The target is a polymer-forming cytoskeletal protein from Alphaproteobacteria, possibly a single domain of it.

Target sequence: MKAVHGNLDGPLALDEDIALYGRVSGGATVRSGKRFILHGTIAGDLRVEKDARAVVRGTVAGRIYNDGGRVELFGMADAIASSSRDGVTIIDPAAHVLGGGKPRSAAPRRSGTRHLPL

Starting nanobody, numbered sequentially along the chain: EVQLVESGGGLVQPGGSLRLSCAASGSISDVISEAWYRQAPGKGRELVAGILLGVYTTYADSVKGRFTISRDNAKNTLYLQMNSLRPEDTAVYYCAFVTIDSLTGKYTTYWGQGTLVTVSS

The predicted pose of the binder on its target:
Amino acid sequence: MKAVHGNLDGPLALDEDIALYGRVSGGATVRSGKRFILHGTIAGDLRVEKDARAVVRGTVAGRIYNDGGRVELFGMADAIASSSRDGVTIIDPAAHVLGGGKPRSAAPRRSGTRHLPL
Amino acid sequence: EVQLVESGGGLVQPGGSLRLSCAASGSISDVISEAWYRQAPGKGRELVAGILLGVYTTYADSVKGRFTISRDNAKNTLYLQMNSLRPEDTAVYYCAFVTIDSLTGKYTTYWGQGTLVTVSS
């Protein structure tokens, strides 16, 4: 996994596995099949494509969109949303999300199966 | 213990302006976010505006360009300037501060009691 430091202007398309310790302005997208660990800051939105994985230990000053990947939030974000029922979103109890609590289990009317949209 | 006190609410005509204040009593350390939320009758509480890490501002789409969040560090007071008010802005407005415990990494949220804003002819 490549470690990236310093300040970058986005929007950044992450086409390789990255651990970011610096700052990205304008947001970022984790492309399908890639892994991303945020220790630093994204000033903007973070999008996680199908089969991508993001671990957010730092800050997303924006919205996290999970479009069918795996998102684990330990740090902070403005909000988290999911556009796919196939994605996995885990909000650690110690994480902070300004725009709301955990996703509602009652969005679609289904029995027996739960999905964690944000 | 931290107590947050909102003020500045009231009755205003459409197109009018209000400035909300949120004063914190007591010592506050390790604040990581400060925000205004609102709750209209029969609806859930929603984020209006926030400041993350003291520098990153965010606004609900419905208030962008009309509302401005700011902070006076000397007075330990959070503000919400509300311009071009509309009837749909009618709600109880709450301030919230979030602190982090540096030893455990756990967040604590402090809520104010709320101030009513009514936008009506």
């Amino acid at each position: 996994m490549k470690a990236v430091h310093g300040n970058l202007d986005g929007p950044l398309a992450l086409d390789e596995d990255i651990a970011l310790y610096g700052r990205v302005s304008g947001g970022a997208t984790v492309r399908s099949g890639k892994r991303f660990i945020l220790h630093g800051t994204i000033a903007g939105d973070l999008r996680v494509e199908k089969d991508a994985r993001a671990v957010v230990r730092g800050t997303v000053a924006g919205r996290i969109y999970n479009d069918g990947g795996r998102v684990e939030l330990f740090g902070m974000a403005d909000a988290i949303a999911s556009s796919s029922r196939d994605g996995v979103t885990i909000i650690d109890p110690a994480a902070h999300v300004l725009g709301g609590g955990k996703p509602r289990s009652a969005a679609p009317r289904r029995s027996g199966t739960r999905h964690l949209p944000l | 213990e931290v107590q947050l006190v909102e003020s500045g609410g009231g009755l205003v005509q459409p197109g009018g302006s209000l400035r909300l204040s949120c004063a914190a009593s007591g010592s506050i350390s390790d604040v990581i976010s400060e925000a205004w939320y609102r709750q209209a009758p029969g609806k859930g509480r929603e984020l209006v505006a926030g400041i993350l890490l003291g520098v990153y501002t965010t606004y609900a789409d419905s208030v962008k360009g009309r509302f401005t969040i700011s902070r006076d560090n000397a007075k330990n007071t959070l503000y919400l300037q509300m311009n071009s008010l509309r009837p749909e802005d009618t709600a109880v407005y709450y301030c919230a501060f979030v602190t982090i415990d540096s030893l455990t990494g756990k967040y604590t949220t402090y809520w104010g009691q709320g101030t009513l804003v009514t936008v009506s002819s």

Every structure and outcome here comes from a structure prediction model, and no binding was measured.

The first mutant, S33N/L52F/Y56S, has reduced predicted binding. Its replacements fall in CDR1 and CDR2. Neither it nor the starting nanobody docks reliably, so there are no trustworthy contacts to compare, and no single replacement can be blamed. The starting sequence remains the parent.

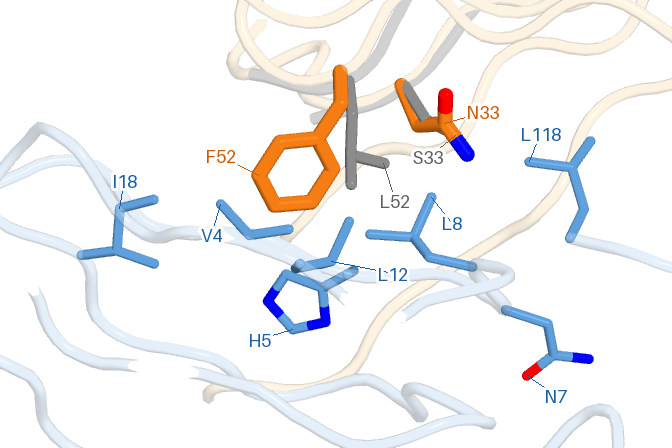
Binder replacements L52F and S33N near target V4, H5, N7 and L8 in a tentative overlay, with old side chains gray, new ones orange and target residues blue. Each close-up shows one of several predicted models, with close polar atoms joined by dashes; some don't hold up in repeat predictions, and the text doesn't count them.

With Y56S alone, computed binding goes down. Serine keeps a hydroxyl at this CDR2 position but gives up the ring and its reach. That may be the cost, although both placements are too uncertain to show it.

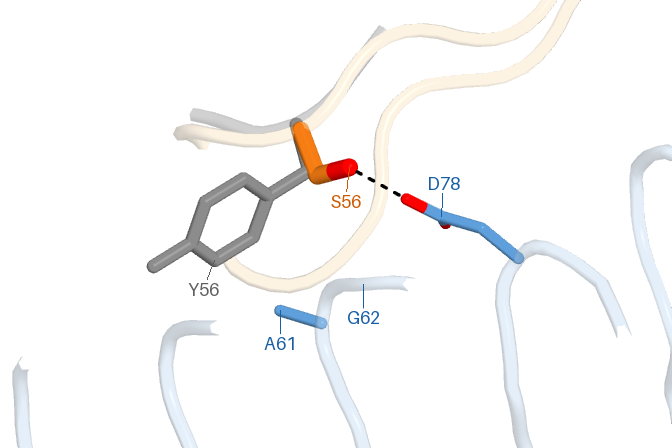
Y56S in a tentative overlay with target A61, G62 and D78.

T58R is expected to be a weaker binder than the parent. A short CDR2 threonine becomes a long, positively charged arginine, and the nanobody still has no settled position from which to read a reason.

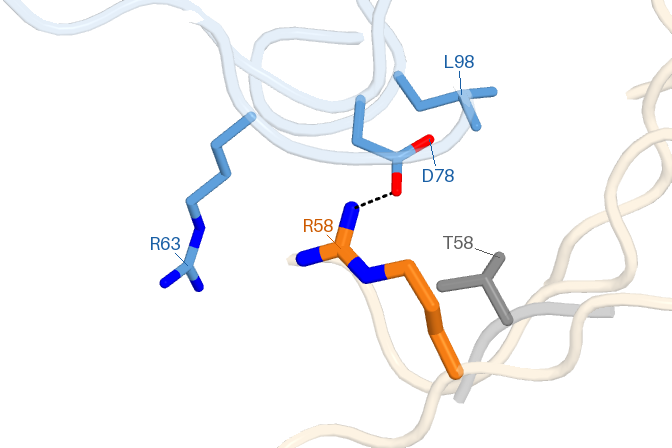
T58R, tentatively placed near target R63, D78 and L98.

G50N weakens the modelled interaction. Asparagine adds a polar side chain at the start of CDR2, where there was none. Crowding is conceivable, but the docking is again unreliable, and the glycine stays.

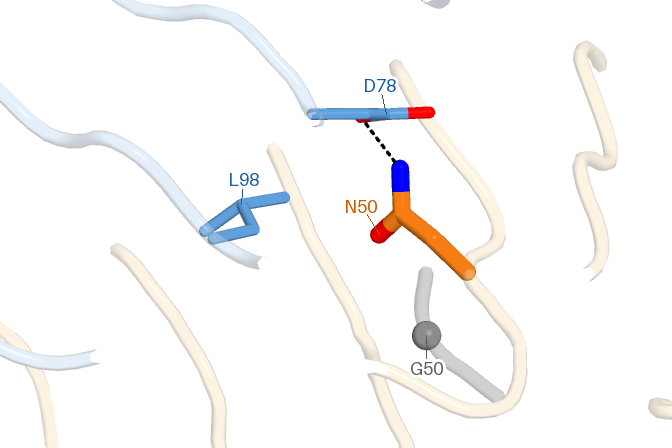
G50N, tentatively placed near target D78 and L98.

With S33A, predicted binding is improved. The nanobody now takes a well-defined position, with A33 in CDR1 resting against the target's M76. Alanine is serine without the hydroxyl, so the likely lesson is that a small nonpolar group suits the methionine better than a polar one that must shed water to approach it. This mutant becomes the parent.

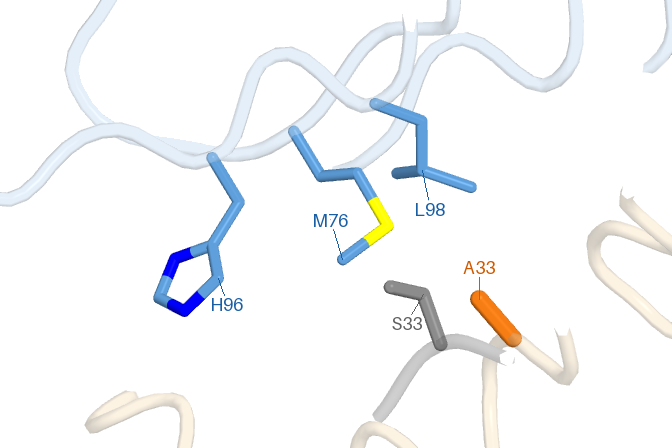
S33A with target M76, H96 and L98.

Y107K sends computed binding sharply down. In the parent, this CDR3 tyrosine hydrogen-bonds to the target's T59 and lies against its G75, M76 and H96. With lysine, the model can no longer place the nanobody with any certainty. A flexible, charged chain is presumably a poor substitute for a flat ring with a precisely positioned hydroxyl.

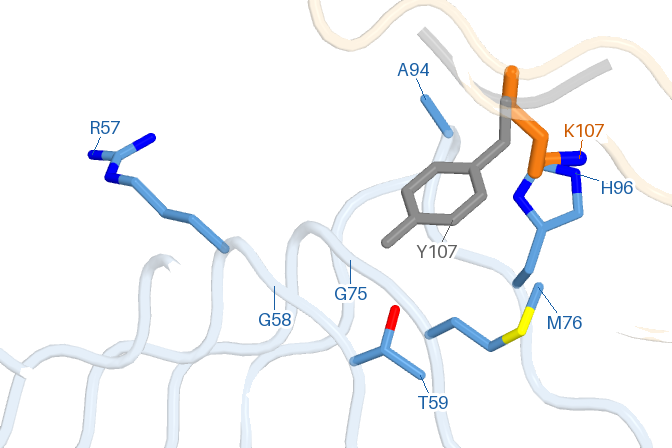
Y107K overlaid near target T59, G75, M76 and H96.

L52I makes the modelled interaction much stronger. The CDR2 leucine touches the target's A61, M76 and L98; isoleucine keeps A61 and L98 and trades M76 for D78 as the nanobody shifts on the surface. The two side chains are equal in size and similarly hydrophobic, which points to shape: branching nearer the backbone probably lets the loop seat better. The parent now carries S33A/L52I.

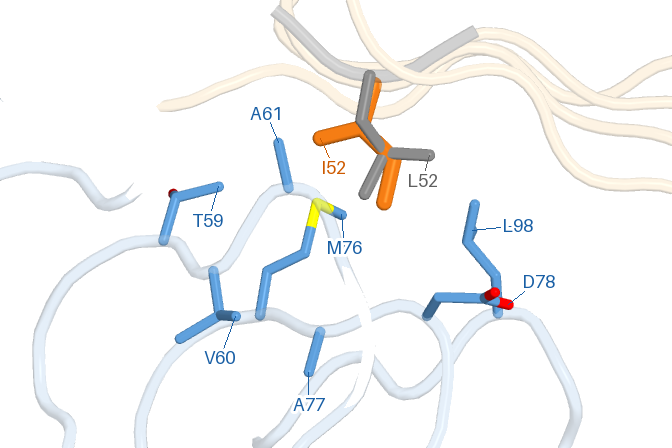
L52I with target A61, M76, D78 and L98.

Y107E is expected to be a far weaker binder. The parent's tyrosine still bonds to the target's T59 and covers its G75, M76 and H96, whereas the glutamate mutant has no dependable docking. Since both charges fare badly here, the loss of the tyrosine is a likelier cause than the sign of the charge.

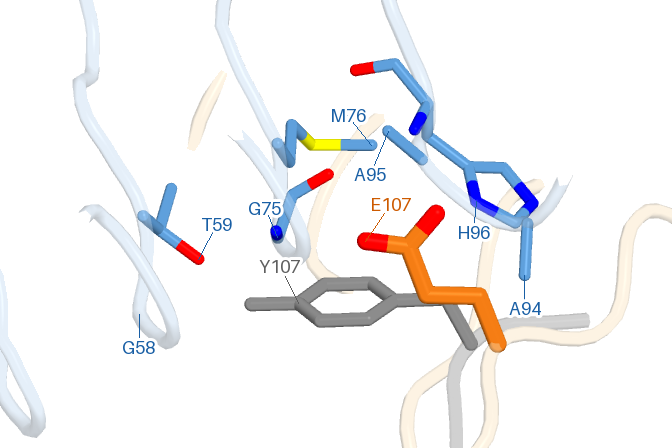
Y107E overlaid near target T59, G75, M76 and H96.

For I28T/D30G/L53A, computed binding goes up. CDR1 positions 28 and 30 make no persistent contact with the target before or after. In CDR2, L53 lies against the target's T41, T59 and A61, while the alanine only grazes A61. Meanwhile the binder's I52 picks up the target's M76, and its Y107 gains a hydrogen bond to the backbone of the target's T59. Trimming position 53 may let the neighbors settle closer, but the replacements arrive together and their shares cannot be separated. All three pass into the new parent.

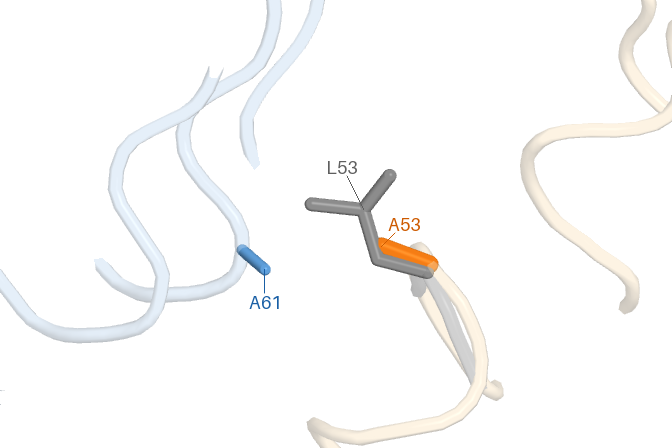
L53A overlaid beside target A61.

T57I leaves predicted binding essentially unchanged. Neither side chain holds a contact with the target, so the added hydrophobic surface in CDR2 seems to have nothing to work on. The binder's I52 slips off the target's M76 at no evident cost, and the parent keeps its threonine.

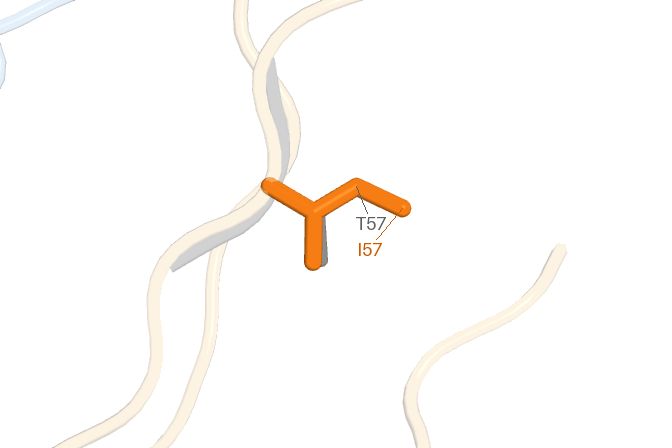
T57I, with no target residue close enough to draw.

With I52T, the modelled interaction gets much weaker. Threonine still touches the target's A61 and D78, and even hydrogen-bonds to D78, but it loses M76 and L98. Nearby, the binder's Y56 loses its own hydrogen bond to that aspartate, and the binder's T58 no longer packs against it. Threonine branches as isoleucine does, so branching alone is evidently insufficient. The position appears to need nonpolar bulk too, and a new polar contact may merely compete with an existing one.

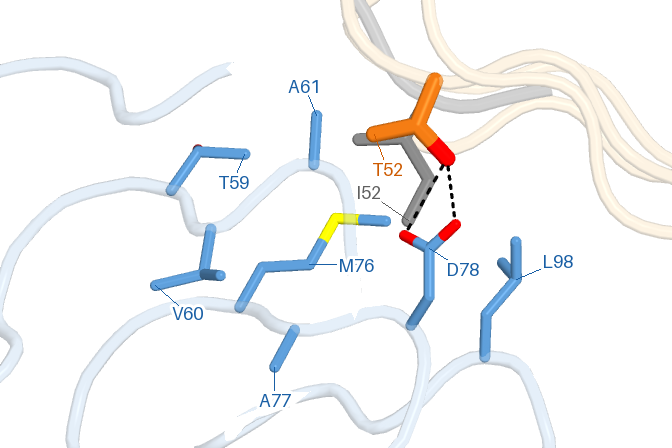
I52T with target A61, M76, D78 and L98.

Computed binding holds about level with G54D. This CDR2 position has no lasting contact with the target as either glycine or aspartate, which probably explains why a charge is tolerated. The contact between binder I52 and target M76 again drops out, suggesting that it is marginal. The replacement is not kept.

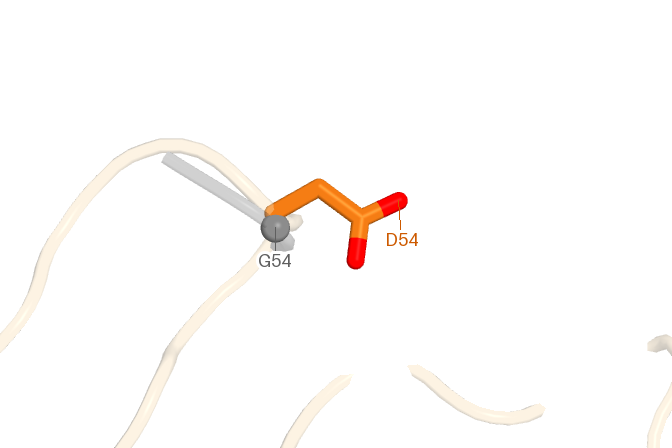
G54D, with no target residue within drawing range.

I100L greatly reduces predicted binding. Neither residue at this CDR3 position engages the target steadily, so direct contacts do not explain the result. The nanobody does move: its I52 loses the target's M76 and D78, its Y56 exchanges the target's G62 for A43, and its I32 meets the target's M76. Isoleucine may help hold the binding loops in shape, with even its isomer enough to disturb them.

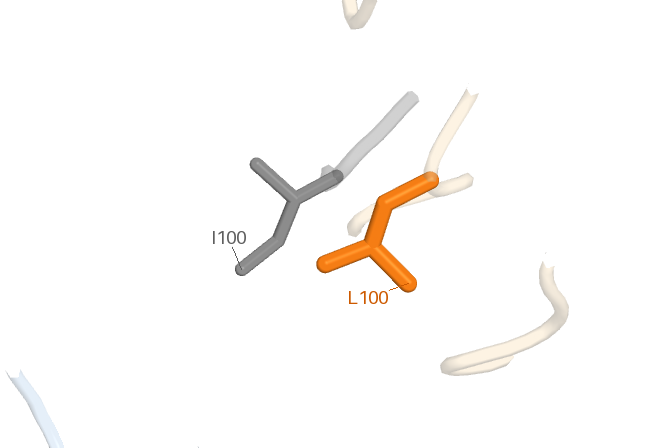
I100L, with no target residue near enough to show.

Y56I/Y107F/T109V is expected to be a much weaker binder. Each replacement removes a hydroxyl. Y56 lies on the target's A61 and G62 and both touches and hydrogen-bonds to its D78; isoleucine reaches only A43 and A61. F107 keeps the ring contacts and adds the target's A95, but cannot make the tyrosine's hydrogen bonds to G58 and T59. In CDR3, V109 merely brushes the target's H96, to which threonine is hydrogen-bonded.

The nanobody also shifts. Its I32 and A33 gain the target's M76 and L98, respectively, while its I52 loses M76 and D78 and its V98 loses M76. The new hydrophobic contacts apparently cannot offset the losses, though this mutant does not show which replacement matters most.

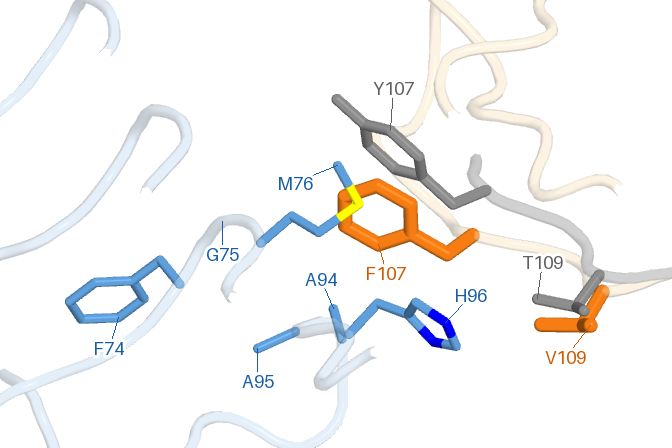
Y107F and T109V overlaid near target G75, M76, A95 and H96.

A53P drives computed binding far down. The parent's alanine makes only glancing contact with the target's A61, yet with proline the docking becomes uncertain altogether. Both leucine and alanine allow a defined complex, so I suspect the backbone: proline restricts its angles and removes an amide hydrogen right beside the binder's I52.

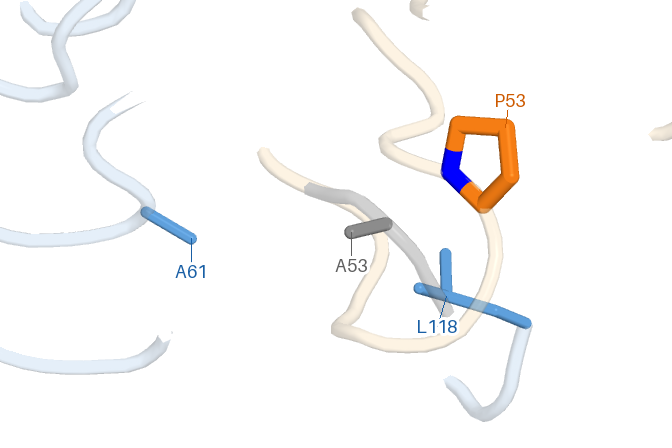
A53P, tentatively placed near target A61 and L118.

With V98I, the modelled interaction is about as strong as before. Both CDR3 side chains sit against the target's M76 and H96, and the target's M76 gains the binder's I32 while losing its I52. There seems to be room for an extra carbon but no reward for it, and the parent keeps valine.

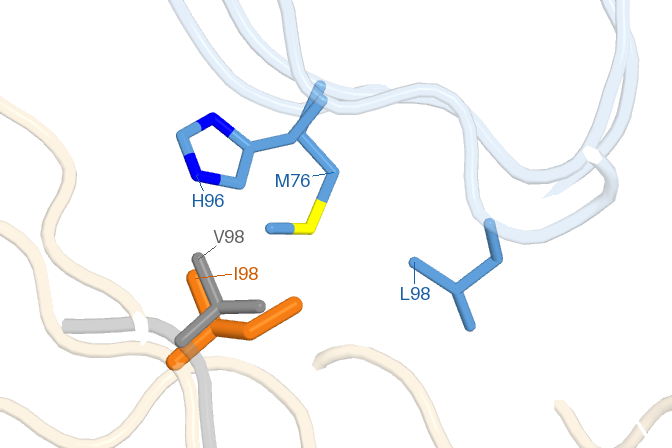
V98I with target M76, H96 and L98.

For I32V/Y56S/T109A, predicted binding is greatly reduced. In CDR1, valine touches the target's M76 where isoleucine touches its T59. S56 retains the target's A61 but loses G62 and D78, and A109 only skims the target's H96, with no hydrogen bond. The binder's T58 also lets go of the target's D78, and its Y107 loses the bond to the T59 backbone. Serine is probably too short to stand in for tyrosine, consistent with Y56S alone earlier, but the other two replacements may contribute.

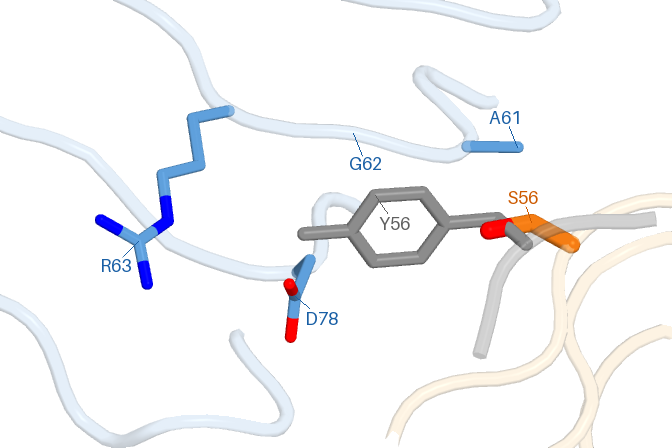
Y56S with target A61, G62, R63 and D78.

Y107F on its own makes the modelled interaction far weaker. The ring still covers the target's G75, M76 and H96, but the hydrogen bonds to the T59 side chain and the G58 and T59 backbone are gone. The nanobody shifts, and its T109 loses the bond to the target's H96; fresh contacts from binder I32 to target M76 and binder A33 to target L98 do not compensate. Since only the hydroxyl is removed, it very likely fixes the ring in place. Its loss could also account for much of the decline in Y56I/Y107F/T109V.

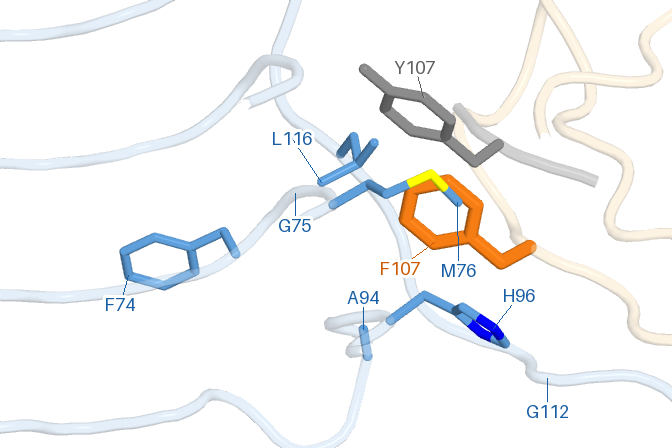
Y107F with target G75, M76 and H96.

The best design overall is I28T/D30G/S33A/L52I/L53A, which docks in a well-defined position and is predicted to bind far more strongly than the starting nanobody.

Final sequence: EVQLVESGGGLVQPGGSLRLSCAASGSTSGVIAEAWYRQAPGKGRELVAGIIAGVYTTYADSVKGRFTISRDNAKNTLYLQMNSLRPEDTAVYYCAFVTIDSLTGKYTTYWGQGTLVTVSS

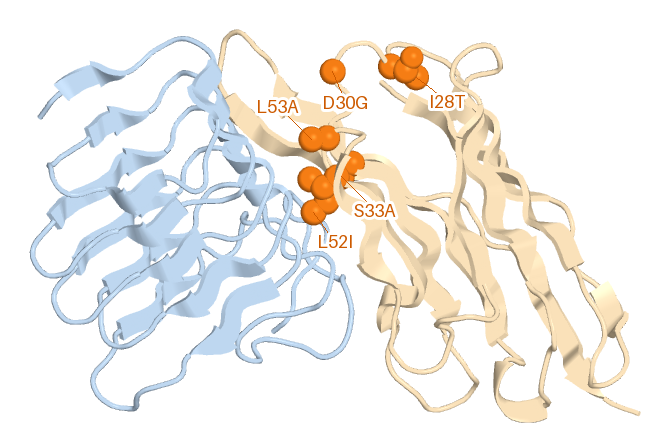
The final complex, with the target pale blue, the binder pale orange and the side chains that differ from the start as orange spheres.

The predictions favor a binder that covers the target's nonpolar A61, M76 and L98 with well-fitted hydrophobic side chains. On the binder, that means a small alanine at 33, isoleucine at 52 in preference to leucine or threonine, and valine or isoleucine at 98. The binder's I32 adds contact with the target's T59. From the framework, L47 rests on the target's L98 and G99, and Y37 hydrogen-bonds to the L98 backbone, though neither is varied here.

Around that patch, the models favor hydroxyls that reach specific partners. The clearest case is tyrosine at binder position 107, with its ring on the target's G75, M76 and H96 and its hydroxyl at G58 and T59. The binder's Y56 and T58 bond to the target's D78, and its T109 to the target's H96, although 109 is only ever changed alongside other positions.

The binder replacements to avoid, on these predictions, are a charge or phenylalanine at 107, threonine at 52, proline at 53 and leucine at 100. The evidence against serine at 56, arginine at 58 and asparagine at 50 is less secure, coming from uncertain docking or combined replacements. Alanine serves well at 53, with its separate contribution unresolved, while the replacements tried at 54 and 57, which make no lasting contact with the target, bring no computed gain.